Residue replacements in a minibinder against the pilus assembly protein PilZ

The target was the pilus assembly protein PilZ from Myxococcia, possibly a single domain of it.

Target sequence: MGDRRDSPRIPLALLVRYPEVGGSFEERGGDVGLGGVYFEERFEPQGAGVELRFKLPTLQEEVRCLGEILRVSDEGEGVFGVHARFEELPSETERALARFIDDNELSRS

Starting binder sequence: HLTAEEAFEEANKGQMRAYKMAKQLRERLERRGMSERRILRKMRGFFELNRFALKTKDYSLADEYAEYVETGRAEEAAEILRRMLQ

Structure prediction before any mutation:
Amino acid sequence: MGDRRDSPRIPLALLVRYPEVGGSFEERGGDVGLGGVYFEERFEPQGAGVELRFKLPTLQEEVRCLGEILRVSDEGEGVFGVHARFEELPSETERALARFIDDNELSRS
Amino acid sequence: HLTAEEAFEEANKGQMRAYKMAKQLRERLERRGMSERRILRKMRGFFELNRFALKTKDYSLADEYAEYVETGRAEEAAEILRRMLQ
């Protein structure tokens, strides 16, 4: 068994928008973990930030936050994986996210 | 055809149902005495089907899988995963 594992990632619908481009939010099927999200695009994002909106079953209010794009992976066939970390989450939101992950944990180490 | 907001709301409806089912499934498998490792494997399969459903907007395979796992129909549940991955 490896020494380290990635945080659990749980499938979740996201709304995403890029601050430097503006415009409307777009829906993406993604994954959410304790520190951030993953989703796919049909283009390579040019900026370092992404605006995120999503709902958690453990929190009544929609989460709205900024993410920092840490990496864009080439998934092939014109698909790019966007890996973003949350820049800042309120404490209540962080606790709700942790509870959501714990409720749905697939692995822990 | 759907706006981004409409697609988001539709996906959230499916997700909320799926997470409720996941919690119930995990609890039932625990009550049956299934090992944690086996439970996690079943839950991983369920989330892969849920991830598929987020992209296709079709939750029928995830629903069917959960029912088969819940009722002990392991071979049928495994077949659903094989079909999705091909």

All structures and binding outcomes described here were predicted by computation, and none was measured.

In step 1, R44V+K55T was predicted to be strongly deleterious. Binder Arg44 had only grazed target Leu106, whereas binder Lys55 had formed a salt bridge with target Glu40. The variant could not be placed reliably on the target. Loss of the charge pair may have contributed, as may two β-branched residues, which suit helices poorly.

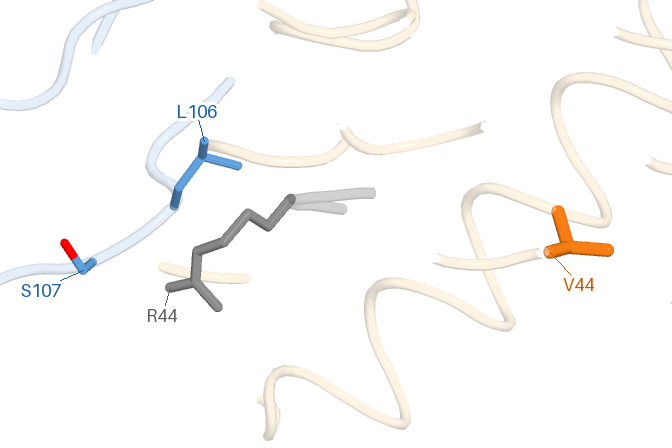
R44V overlaid on the parent pose near target Leu106 and Ser107, with the old side chain gray, the new one orange and target residues blue. In every panel, a dashed line is a polar contact in that particular model; some don't hold up in repeat predictions, and the text doesn't count them.

Step 2, F8L+R26K, left the binder less likely to bind, by the model. Binder Phe8 had rested against target Ala13, Leu14, Leu15, Phe54 and Lys55, and binder Arg26 had hydrogen-bonded to the backbone of target Glu105. No dependable complex emerged, suggesting that preserving hydrophobicity and charge was not enough when side-chain shapes changed.

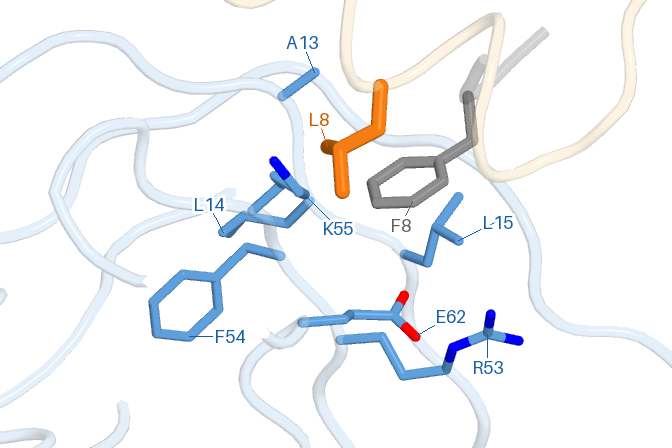
F8L among target Ala13, Leu14, Leu15, Phe54 and Lys55.

F8Q+L54Y, in step 3, was predicted to be highly deleterious. Binder Leu54 had lain against target Pro11, Leu12 and Ala13, next to the patch covered by binder Phe8. The new arrangement was uncertain, but a polar amide and a bulky phenol were both plausible mismatches for this largely nonpolar surface.

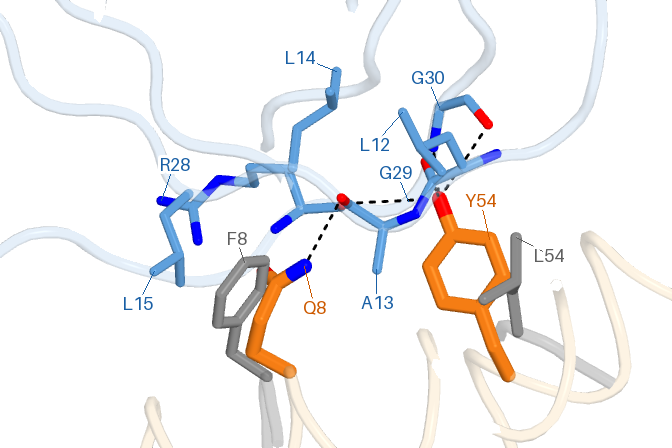
F8Q+L54Y beside target Leu12 to Leu15 and Arg28 to Gly30.

Step 4 introduced R38E+F47N, which was predicted to be beneficial and was carried forward in the parent sequence. Binder residue 38 made no stable target contact in either form. Binder Phe47 had touched target Pro11, Asn104 and Leu106, whereas Asn47 kept only Pro11. Meanwhile, binder Tyr19 left target Ile10, Asn104 and the Pro11 backbone to meet Pro57 and Asp103, hydrogen-bonding to the latter. This rearrangement may have offset the lost packing, although neither replacement was tested alone.

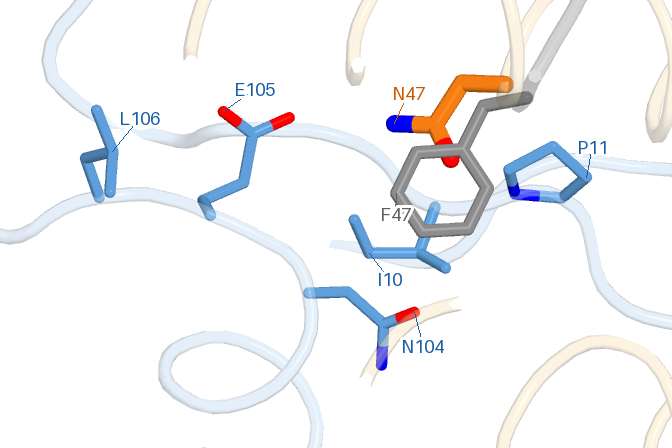
F47N near target Pro11, Asn104 and Leu106.

With E9L+Y19Q in step 5, binding became far less likely, by the model. Binder Glu9 had scarcely reached target Lys55, while binder Tyr19 had engaged target Pro57, Phe100 and Asp103. No convincing binding mode remained, and loss of the aromatic ring seemed the likelier cause.

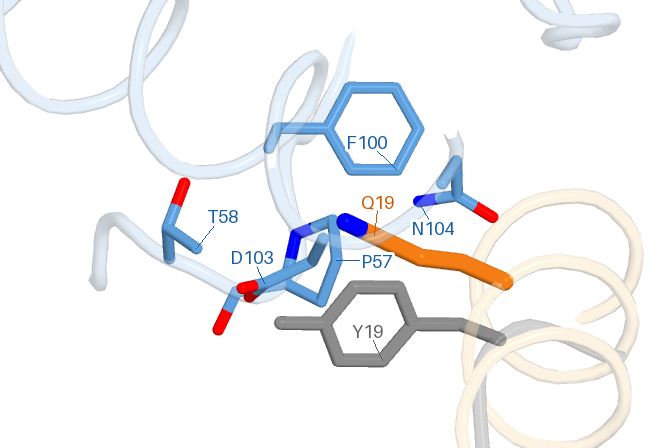
Y19Q superposed on the parent pose near target Pro57, Phe100 and Asp103.

In step 6, N12Q+Y19S was predicted to be deleterious. Binder Gln12 hydrogen-bonded to the backbone of target Lys55, a residue against which Asn12 had packed. Binder Ser19 hydrogen-bonded to target Asn104, and binder Asn50 gained contact with target Pro11. These additions apparently did not compensate for the tyrosine's contacts with target Pro57, Phe100 and Asp103.

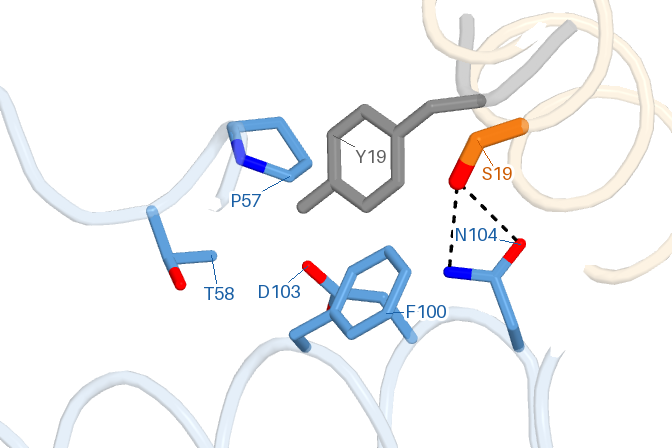
Y19S with target Pro57, Phe100, Asp103 and Asn104.

The step 7 variant, M16E+K55R, was more likely to bind, by the model, and became the parent sequence. Binder Glu16 only brushed target Pro57, where Met16 had packed, and binder Arg55 lacked the earlier salt bridge to target Glu40. Binder Phe8 also lost contact with target Lys55. The contacts therefore did not explain the improvement.

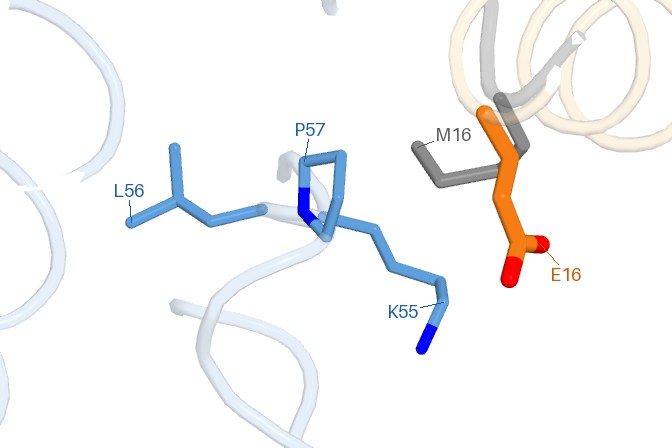
M16E beside target Lys55, Leu56 and Pro57.

A strongly deleterious effect was predicted for Q15Y+R51V in step 8. Binder Gln15 had contacted target Leu12, and binder Arg51 had lain across target Pro11 while pairing with Asp31. The variant's position was unresolved. Valine could not supply that salt bridge, and tyrosine may have crowded the target strand.

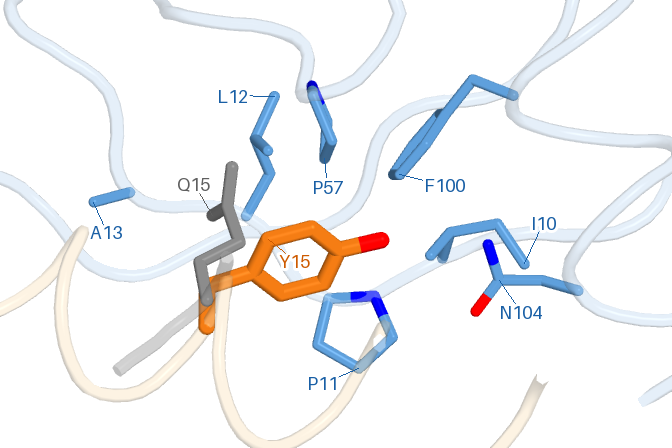
Q15Y near target Ile10, Pro11, Leu12 and Ala13.

Step 9, Y19T+K23Y, made binding much less likely, by the model. Binder Tyr19 had contacted target Pro57, Thr58, Phe100 and Asp103, and binder Lys23 had also met Asp103. No trustworthy complex was obtained. Threonine was probably too short to span this site, and a positive charge beside the aspartate was removed as well.

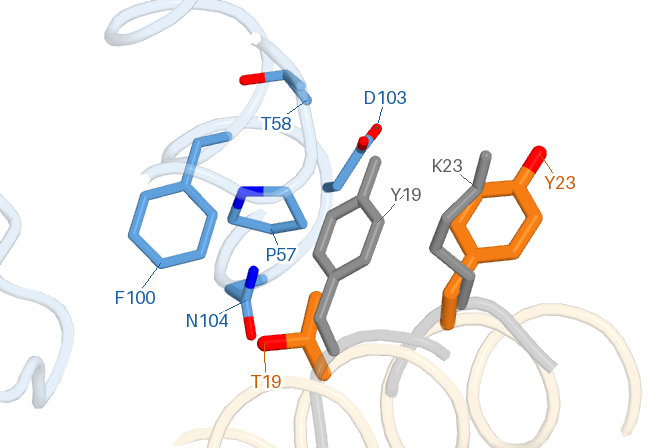
Y19T+K23Y facing target Pro57, Thr58, Phe100 and Asp103.

Y19V+E36I followed in step 10 and was predicted to be severely deleterious. Binder Glu36 had made only marginal contact with target Leu106, so the failure to dock convincingly pointed more toward binder position 19. Valine, although nonpolar, offered neither the ring's reach nor a hydroxyl for target Asp103.

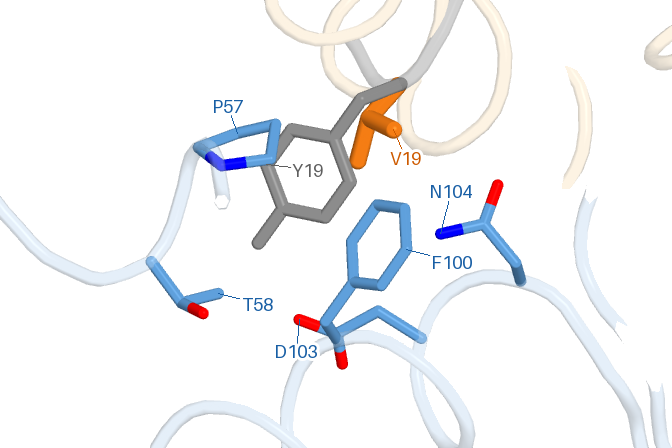
Y19V laid onto the parent pose near target Pro57, Phe100 and Asp103.

In step 11, the K23E+L54E variant was far less likely to bind, by the model. Binder Lys23 had adjoined target Asp103, and binder Leu54 had covered target Pro11, Leu12, Ala13 and Gly29. New contacts could not be assigned, but the parent geometry would presumably have put one carboxylate near a like charge and the other against a nonpolar surface.

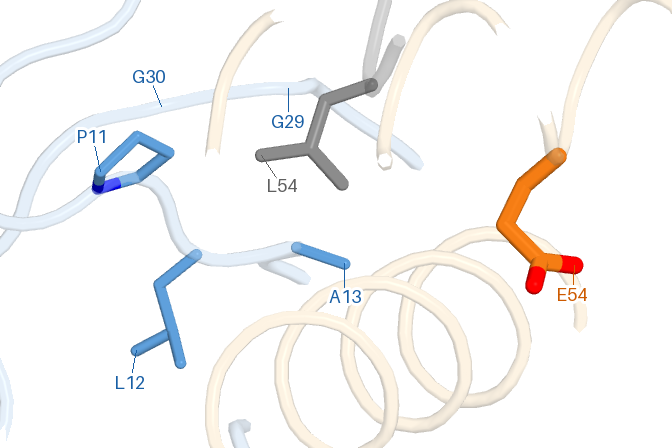
L54E overlaid on the parent pose at target Pro11, Leu12, Ala13 and Gly29.

Step 12 combined A11P+Y19N, a pair predicted to be strongly deleterious. Binder Ala11 had lightly touched target Ala13 and Glu27, and the variant found no well-defined placement. Proline may have distorted the binder's first helix, while asparagine probably could not reproduce the tyrosine's packing against target Pro57 and Phe100.

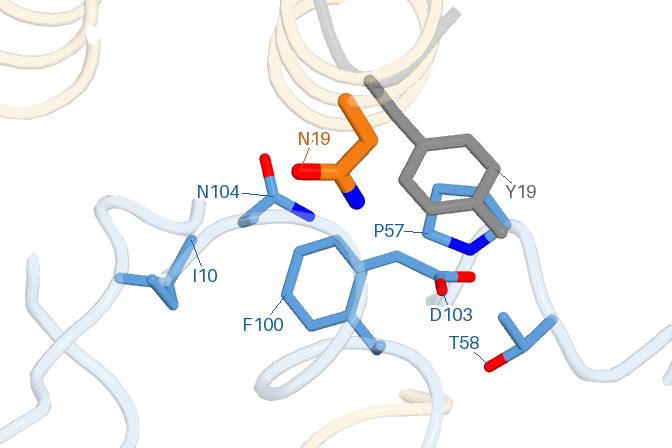
Y19N superposed on the parent pose near target Ile10, Pro57, Phe100 and Asp103.

For F8V+N47Y, in step 13, the model made binding much less likely. Binder Phe8 had covered target Ala13 to Leu15 and Phe54, and binder Asn47 had touched target Pro11. The new interface was indeterminate. Because binder position 47 had accommodated a ring in the starting design, shrinking residue 8 was the more plausible fault.

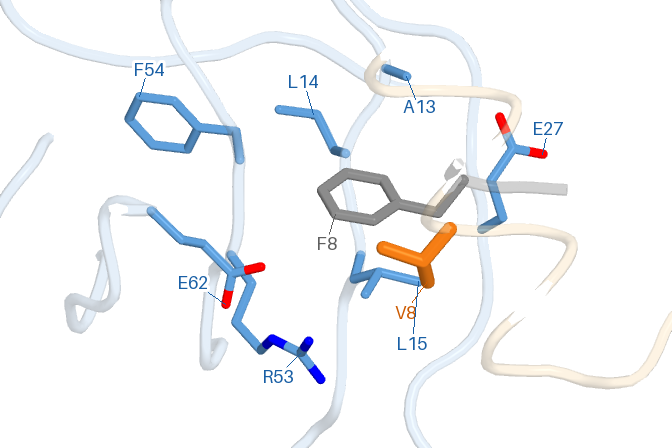
F8V laid onto the parent pose among target Ala13, Leu14, Leu15 and Phe54.

A4V+L54Y was predicted to be highly deleterious in step 14. Binder Ala4 had sat against target Glu26, and binder Leu54 against target Pro11 to Ala13 and Gly29. As in step 3, which also included L54Y, no reliable pose resulted. This was consistent with limited room for tyrosine, although neither step isolated it.

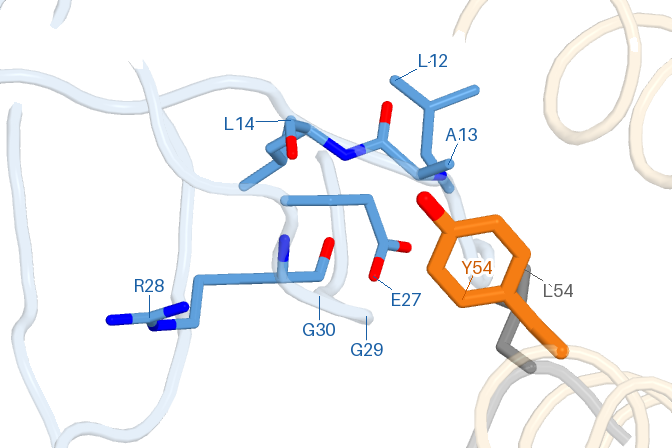
L54Y overlaid on the parent pose near target Leu12, Ala13 and Gly29.

Step 15, N12D+L54M, gave a design far less likely to bind, by the model. Binder Asn12 had only skimmed target Ala13 and Lys55. Aspartate might have paired with that lysine, yet the complex was poorly defined. Flexible methionine may have fitted target Pro11 to Ala13 less well than leucine, or the new charge may have been costly to bury.

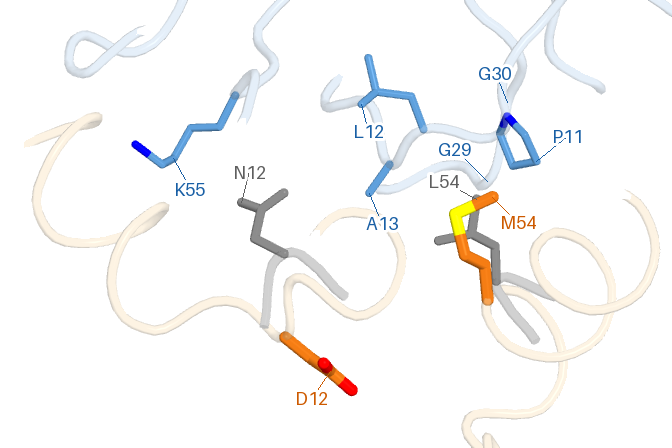
N12D+L54M superposed on the parent pose with target Pro11, Leu12, Ala13 and Lys55.

In step 16, the prediction for A4W+N12Q was strongly deleterious. The variant had no credible docking geometry, possibly because tryptophan could not fit where binder Ala4 had met target Glu26. Binder Gln12 had been compatible with a defined complex in step 6, making it the weaker suspect.

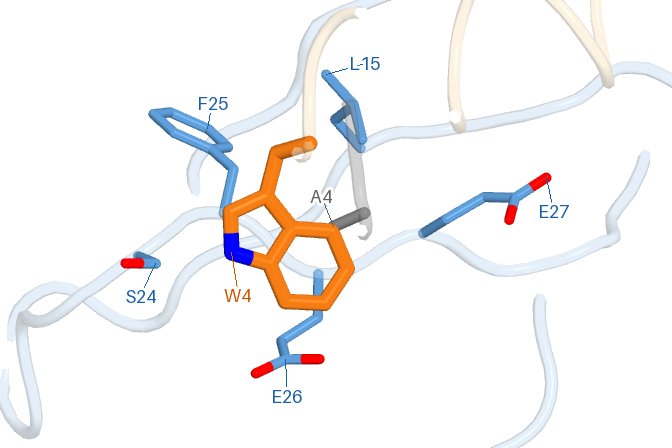
A4W beside target Leu15, Phe25, Glu26 and Glu27.

N12V+N50H, in step 17, was predicted to be strongly beneficial and was retained. Two glancing asparagine contacts gave way to packing, of binder Val12 against target Lys55 and binder His50 against target Pro11. Binder Phe8 gained target Glu27 and Lys55, and binder Glu16 settled against target Pro57, although binder Tyr19 lost target Thr58 and Asp103. Closer packing by both helices probably explained the gain, but the two contributions could not be separated.

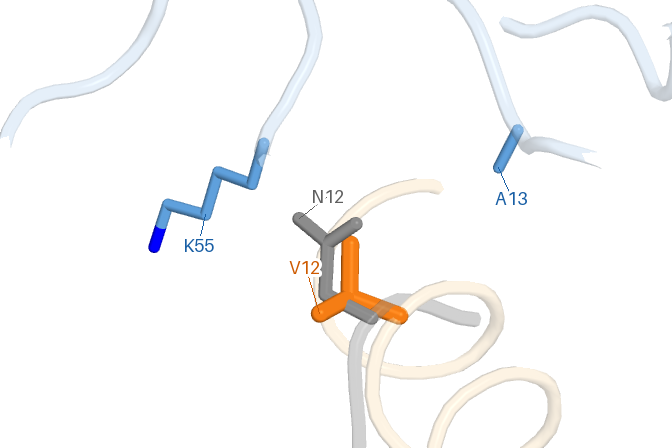
N12V next to target Ala13 and Lys55.

The best design overall came from step 17 and carried N12V+M16E+R38E+F47N+N50H+K55R. By the model, it was far more likely to bind than the starting design, and its interface was predicted with confidence.

Final binder sequence: HLTAEEAFEEAVKGQERAYKMAKQLRERLERRGMSEREILRKMRGFNELHRFALRTKDYSLADEYAEYVETGRAEEAAEILRRMLQ

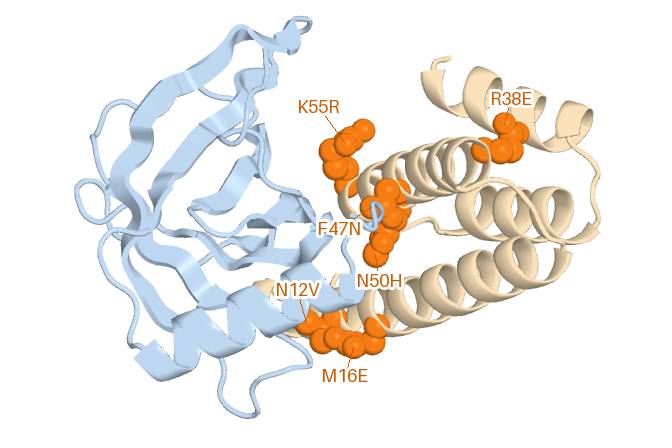
The final complex, with the target pale blue, the binder pale orange and side chains differing from the start shown as orange spheres.

Taken together, the predictions favored a binder with aromatic side chains at positions 8 and 19: phenylalanine over target Ala13 to Leu15 and Phe54, and tyrosine against target Pro57 and Phe100. They also favored binder Leu54 and Gln15 beside target Leu12, a small residue at binder position 4, and the combination of nonpolar Val12 against target Lys55 with the His50 ring against target Pro11. Binder position 47 did not need a ring. Complementary charges bordered this core in the final model, where binder Glu5, Glu30, Arg51, Arg55 and Lys57 paired with target Arg53, Arg108, Asp31, Glu40 and Glu27, respectively.

With the caveat that every replacement was tested as part of a pair, the predictions disfavored removing the rings at binder positions 8 and 19, exchanging Leu54 for tyrosine, glutamate or methionine, enlarging positions 4 and 15, removing Arg51, and placing proline within the first helix.